Side-chain changes in an antibody Fv modelled against a bacterial YlxR domain-containing protein

The starting design is an antibody Fv that sits against the last helix and C-terminal tail of a bacterial YlxR domain-containing protein.

Target: MAKLDHAQTAKKRRPRTCVGCGEESPKRELLRVVRGTDGAVRYDSTGKANGRGAYVCARRQCVEAAKKKKSFSRALKAEVPDDLFDALLERCCEDG

Starting design: VH: EVTLKESGPALVKPTQTLTLTCTFSGFPLTSPTLAIGWIRQPPGKALEWLANIFADDTKFYNPSLKNRLTISKDTSKNQVVLTMTNMDPVDTATYYCARLLSFVFDVWGQGTMVTVSS VL: DIQMTQSPSSLSASVGDRVTITCLASEDISSYLAWYQQKPGKAPKLLIYAASNLQSGVPSRFSGSGSGTDYTLTISSLQPEDFATYYCQQTYNRSRTFGGGTKVEIK

Structure prediction before any mutation:
Amino acid sequence: MAKLDHAQTAKKRRPRTCVGCGEESPKRELLRVVRGTDGAVRYDSTGKANGRGAYVCARRQCVEAAKKKKSFSRALKAEVPDDLFDALLERCCEDG
Amino acid sequence: EVTLKESGPALVKPTQTLTLTCTFSGFPLTSPTLAIGWIRQPPGKALEWLANIFADDTKFYNPSLKNRLTISKDTSKNQVVLTMTNMDPVDTATYYCARLLSFVFDVWGQGTMVTVSS
Amino acid sequence: DIQMTQSPSSLSASVGDRVTITCLASEDISSYLAWYQQKPGKAPKLLIYAASNLQSGVPSRFSGSGSGTDYTLTISSLQPEDFATYYCQQTYNRSRTFGGGTKVEIK
Repeated sequence: MAKLDHAQTAKKRRPRTCVGCGEESPKRELLRVVRGTDGAVRYDSTGKANGRGAYVCARRQCVEAAKKKKSFSRALKAEVPDDLFDALLERCCEDG
Repeated sequence: EVTLKESGPALVKPTQTLTLTCTFSGFPLTSPTLAIGWIRQPPGKALEWLANIFADDTKFYNPSLKNRLTISKDTSKNQVVLTMTNMDPVDTATYYCARLLSFVFDVWGQGTMVTVSS
Repeated sequence: DIQMTQSPSSLSASVGDRVTITCLASEDISSYLAWYQQKPGKAPKLLIYAASNLQSGVPSRFSGSGSGTDYTLTISSLQPEDFATYYCQQTYNRSRTFGGGTKVEIK
């Protein structure tokens, strides 16, 4: 007898965790990265693009940490293009 | 050859809205690190960054002017439009558009002088 | 916002002089700094990106250096065509703040 998949009943939670620093629901602005339906990983400027998403604080140290730890590749289960990190860095605001 | 050209009114009255158009050519606005920016310069004074719009429609504004600025684009026409509300004589300046490529403004338009006076 | 303080605001120099212009950031910008040259009545022109890299076509007498908060543009032997105003700009965050400019004039 196969067990029901609990993933469907547990998908209600929405805390956004930075994949760079690990902070849950940080006060600072977040940047969303999405794996689209075509499998490509890109920055999501709308916050509403279809697909699996992951978040990083809009600050340089978090983007650098996410790059070093390969956080987006792990979270999105996909190859991450090098120009993604430059696009994220272009969008970072002041530290703090 | 990459070119950008600003167009819009040379004279605007106080309180009116300024609309400027940047027409660009020689490159597609498609890379996520590529943007068109606006920079102004009052006569005899320093450069002041106003706004950027990226290929993916991400928009950033100078925080001191954020409530007065709107930037938009029509990539099918190779145009970027800047709107600035509630113009004042202190806003008299040359307005430049420029291409942002990999963190820097590498190509600039020649600029357009906008005078704000009664 | 990251503030960029440029000094001096102006200087007078002769052809052949070594000229140094400084730019101070209010916080560490990790060499995300550009230098622009602007001649009267003309648009700015990119000289240096990432603090020390010369843009294509820029004469080798221009050099950039520095790290952290302190950055320098140097012209090793000033030429007649170098009399202009020079601006630094932080490219570290999306606000892209310019310095106040340094006018280089003929002595």

All structures and binding effects described here are inferred by computation, and none has been measured. Numbering is sequential along each chain and follows no antibody scheme. Binder residues are marked VH or VL, and unmarked residues belong to the target.

VH covers the helix. In CDR-H1, VH P32 and VH T33 rest on A87, while VH F103 of CDR-H3 lies across D86, L89 and E90. CDR-H2 gathers around R91, which forms a salt bridge with VH D56. VL follows the tail from C92 to D95 and also contacts R60, with salt bridges from VL R94 to E29 and from VL R96 to E90. Each variant is compared with the working design, meaning the best obtained so far.

1. In a word, the prediction for VH F103->E is worse. The phenylalanine packs against D86, L89 and E90 and makes a backbone hydrogen bond to E90, whereas the glutamate variant cannot be placed reliably. A carboxylate probably suits this acidic stretch poorly and cannot replace the ring against L89. The change is dropped.

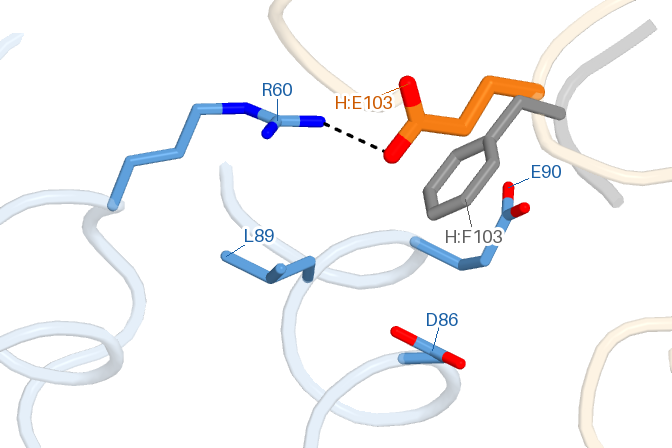
VH F103->E, with the old side chain in gray, the new in orange, and target residues R60, D86, L89 and E90 in blue. Dashes in these pictures mark polar contacts in a single prediction; only those that persist from model to model count as bonds in the text.

2. For VH F54->D, predicted binding to the target is much lower. The original ring lies against E90 and R91, and the variant yields no dependable structure. Although aspartate could in principle pair with R91, it offers little packing surface and may be repelled by E90. VH F54 stays.

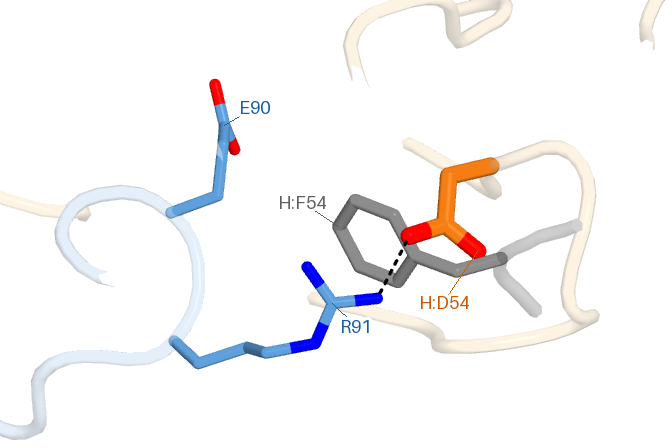
VH F54->D beside target residues E90 and R91.

3. VL S95->Y is predicted to be an improvement on this target. The serine in CDR-L3 has no consistent partner, and the tyrosine only grazes C93. Elsewhere, VL E27 no longer lies near the like-charged D95. Reduced repulsion may contribute, but the contacts explain the gain only weakly. The variant becomes the working design.

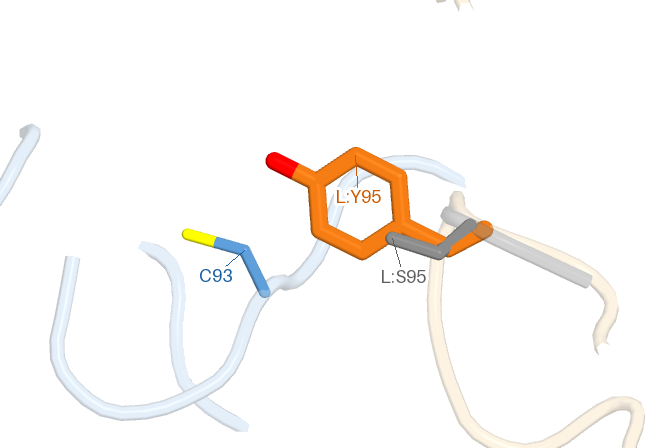
VL S95->Y with target residue C93.

4. Per the model, VH P32->I probably does not alter affinity for the target. Isoleucine reproduces the proline's packing on D83 and A87 and its backbone hydrogen bond to R91. The proline ring therefore seems replaceable by at least this aliphatic side chain, but the working design keeps it.

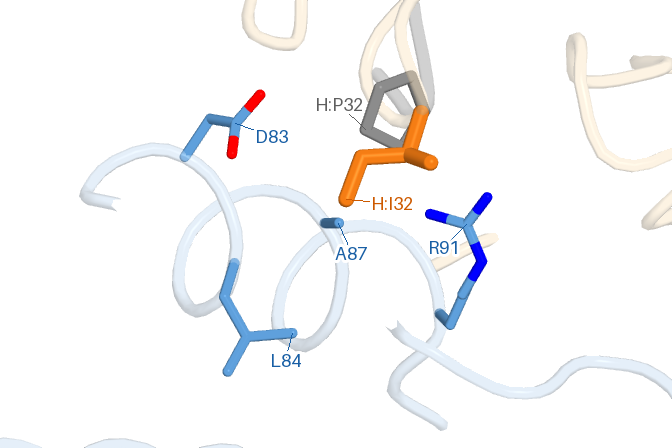
VH P32->I among target residues D83, L84, A87 and R91.

5. When VH F103->W is introduced into the working design, modelled binding is weakened. Tryptophan retains the packing on L89 and E90 and the backbone hydrogen bond, but loses contact with D86. Taken with the glutamate variant, this suggests that the site favors the size and shape of phenylalanine as well as its nonpolar character. VH F103 is retained.

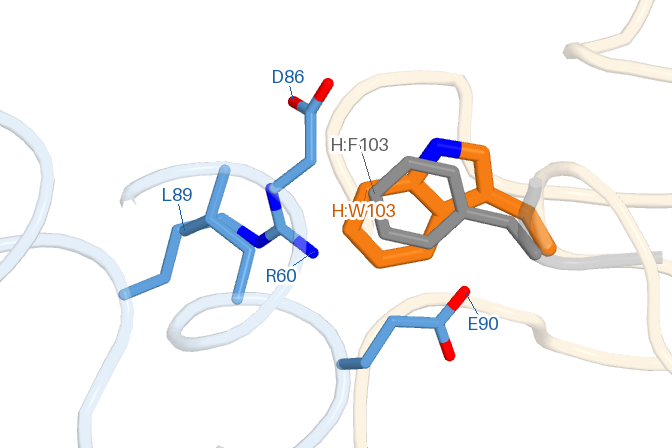
VH F103->W with target residues R60, D86, L89 and E90.

6. After VH P32->R, the binder is expected to bind more loosely. The backbone hydrogen bond to R91 survives, but the side chain gives up D83 and A87 and lies against the similarly charged R42. VL E27 also exchanges one acidic neighbor, E94, for another, D95. Since isoleucine is tolerated, lost helix packing and repulsion from R42 are plausible causes. The arginine is discarded.

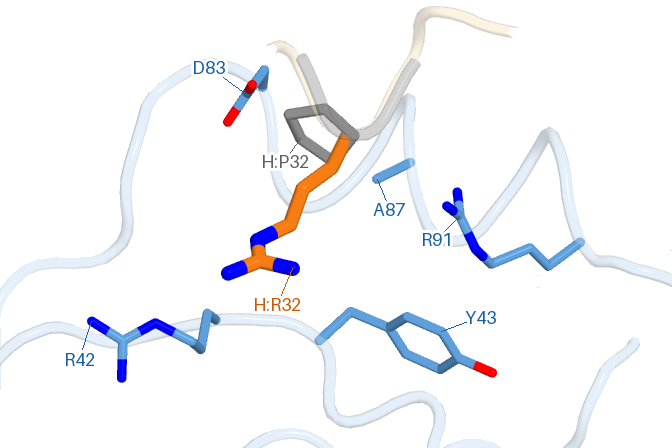
VH P32->R with target residues R42, Y43, D83, A87 and R91.

7. The computed effect of VH S102->R is best summed up as neutral. The serine in CDR-H3 only brushes E90, and the arginine makes similarly faint contact with D86 and E90. No salt bridge forms, which may be why the complementary charge brings no clear benefit. The serine remains.

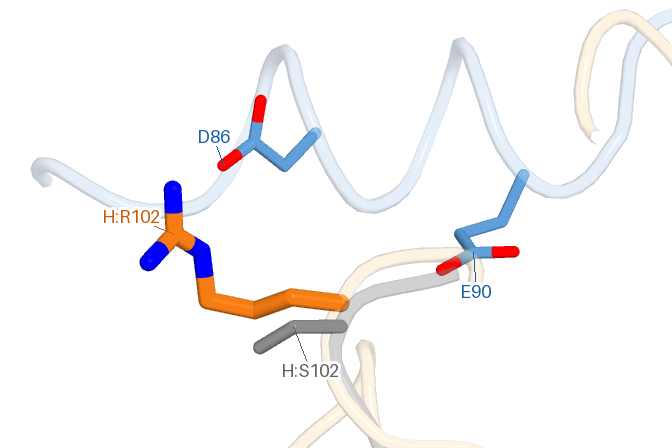
VH S102->R near target residues D86 and E90.

8. For VH T33->Y, computed binding is far lower. Threonine fits against D86 and A87 on the helix, while the tyrosine variant has no trustworthy placement. The large ring may not fit where CDR-H1 meets the helix, although there are no new contacts to confirm this. The change is not carried forward.

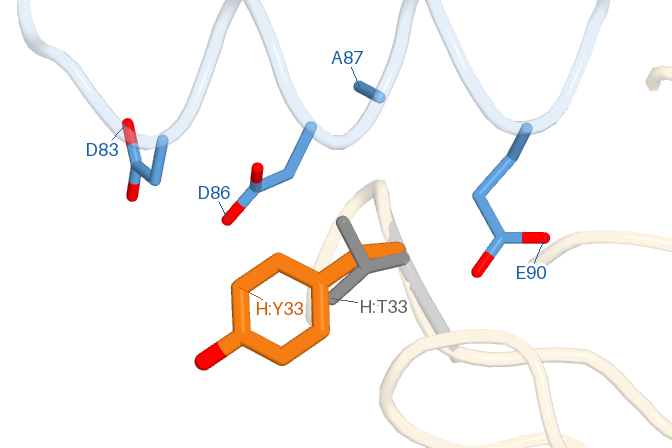
VH T33->Y with target residues D83, D86, A87 and E90.

9. On this target, VL Y95->F is predicted to make little difference. Both rings make only glancing contact with C93. The hydroxyl thus appears dispensable, and the earlier gain over serine probably owes more to the aromatic ring or its bulk. The working design keeps VL Y95.

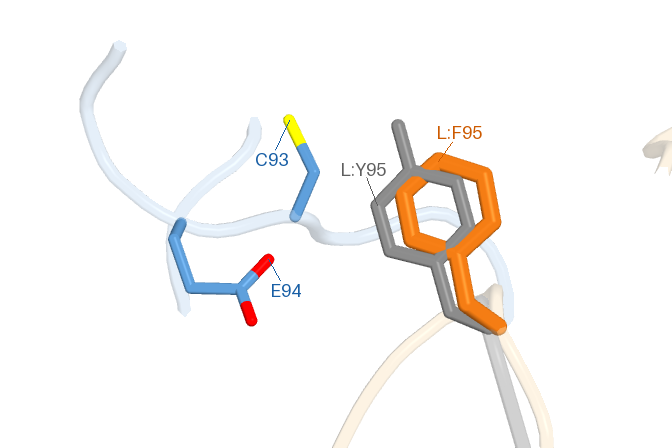
VL Y95->F beside target residues C93 and E94.

10. According to the model, VH T58->E probably raises affinity by a large margin. Threonine scarcely reaches Y43, S45 and R91. Glutamate packs against Y43 and S45, hydrogen-bonds to Y43 and forms a salt bridge with R91. Its length and charge appear well matched to this site, outweighing the loss of the backbone hydrogen bond from VH D56 to S45. The change joins VL Y95 in the working design.

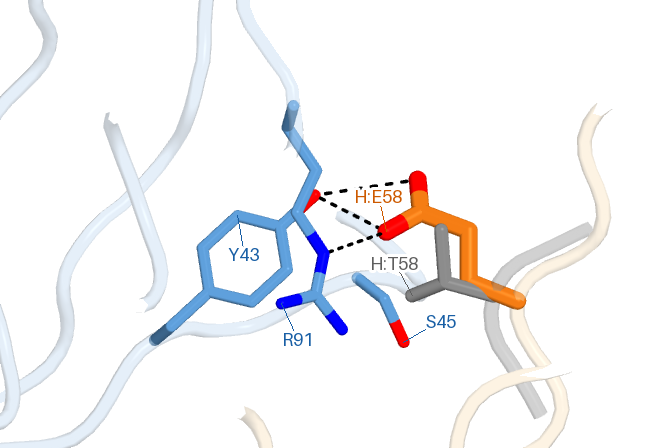
VH T58->E with target residues Y43, S45 and R91.

11. When VL R94->W is introduced, predicted binding is greatly weakened. The arginine pairs with E29, hydrogen-bonds to the backbone of R91, packs along R91 to C93 and shares a main-chain hydrogen bond with C92. How the tryptophan variant would sit is uncertain. An indole cannot supply the salt bridge, and its bulk may disturb the rest of this network. VL R94 is kept.

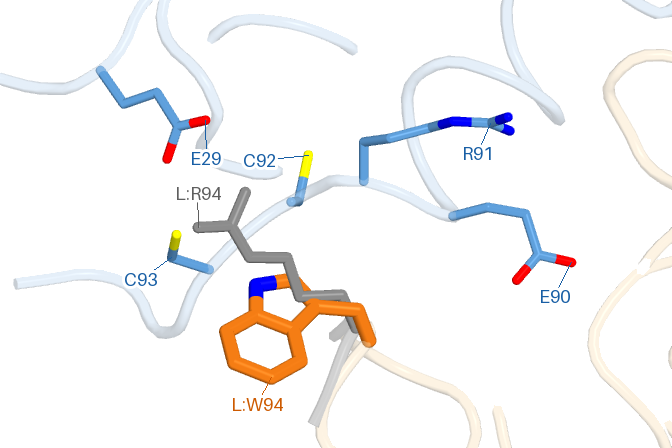
VL R94->W with target residues E29 and E90 to C93.

12. After VH T33->D, the binder is predicted to bind far more loosely. Aspartate still touches A87, but the threonine's packing on D86 gives way to a close approach of negative charges. Repulsion is the likely cost here, and together with the tyrosine result it points to a need for a small, uncharged residue. The threonine stays.

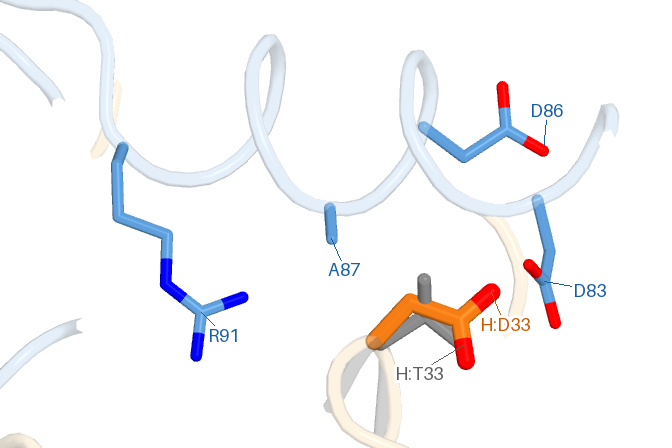
VH T33->D among target residues D83, D86, A87 and R91.

13. Put in a word, the modelled result of VH E58->F is worse. The ring packs on R91 but gives up the salt bridge and the contacts with Y43 and S45. Also lost are the packing of VH F60 on R91 and the hydrogen bonds from VH F103 to E90 and VL Y32 to R60. New contacts from VH D56 to S45 and from VL R94 to the C92 backbone apparently do not compensate, and the glutamate is retained.

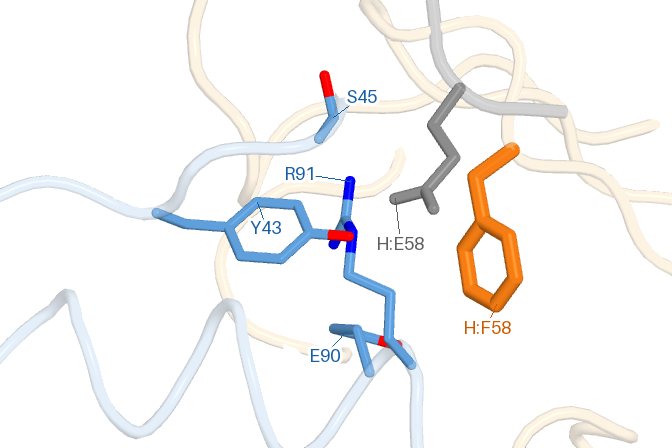
VH E58->F with target residues Y43, S45, E90 and R91.

14. For VH E58->L, expected binding is lower. Leucine likewise packs only on R91, with the same gains at VH D56 and VL R94. Here VH F54 and VH F60 lose their packing on R91, and VL R94 loses its salt bridge to E29. Both hydrophobic replacements suggest that glutamate contributes through its polar interactions more than its bulk. VH E58 remains.

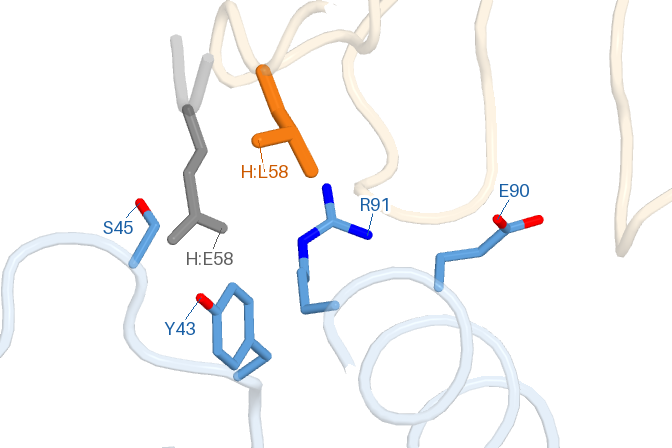
VH E58->L with target residues Y43, S45, E90 and R91.

15. VL N93->S registers as a probable improvement in computed binding. Asparagine rests against C93, whereas serine packs against E94 and hydrogen-bonds to it. Nearby, VL Y92 gains packing and a hydrogen bond with D95, and VL E27 gains a hydrogen bond to the D95 backbone. The smaller side chain may let the acidic tail settle closer to VL. The change is adopted.

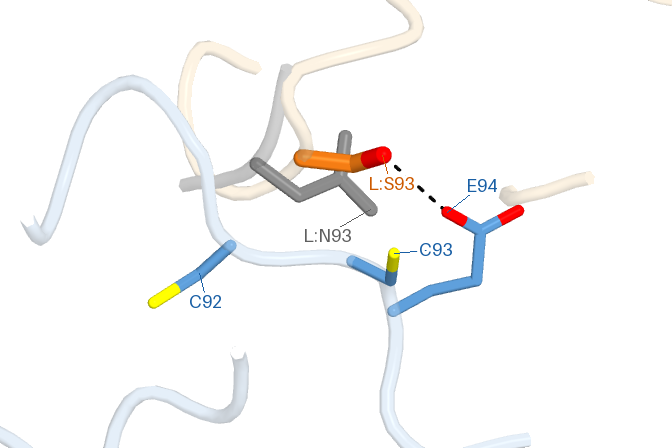
VL N93->S beside target residues C92, C93 and E94.

The best design overall combines VH T58->E, VL N93->S and VL S95->Y. It is predicted to bind far better than the starting design, and its interface is modelled with confidence.

Final design: VH: EVTLKESGPALVKPTQTLTLTCTFSGFPLTSPTLAIGWIRQPPGKALEWLANIFADDEKFYNPSLKNRLTISKDTSKNQVVLTMTNMDPVDTATYYCARLLSFVFDVWGQGTMVTVSS VL: DIQMTQSPSSLSASVGDRVTITCLASEDISSYLAWYQQKPGKAPKLLIYAASNLQSGVPSRFSGSGSGTDYTLTISSLQPEDFATYYCQQTYSRYRTFGGGTKVEIK

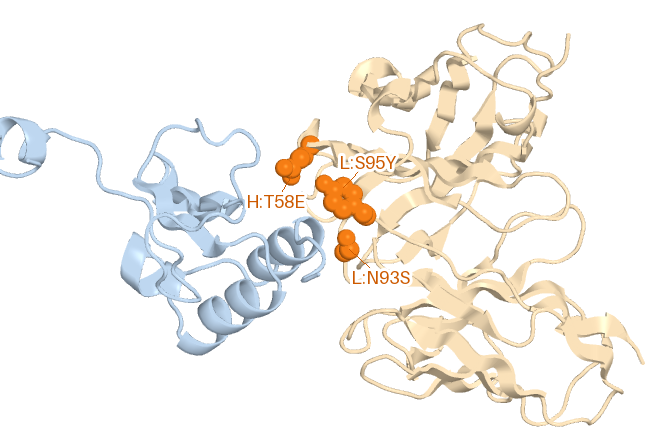
The final complex, with the target in pale blue, the binder in pale orange, and side chains that differ from the start as orange spheres.

The predictions favor a binder that packs closely on the last helix and places polar partners around it. Packing is best served by phenylalanine at VH 54 and VH 103, a small neutral residue such as threonine at VH 33, and proline or isoleucine at VH 32. Glutamate at VH 58 links Y43 and R91, while arginine at VL 94 links E29 and the start of the tail. Along the tail, the preference is for serine at VL 93 and an aromatic ring at VL 95. The predictions disfavor acidic replacements for the residues packed on D86 and E90, positive charge near R42, larger rings at VH 33 or VH 103, and hydrophobic substitutes for the salt-bridging residues at VH 58 and VL 94.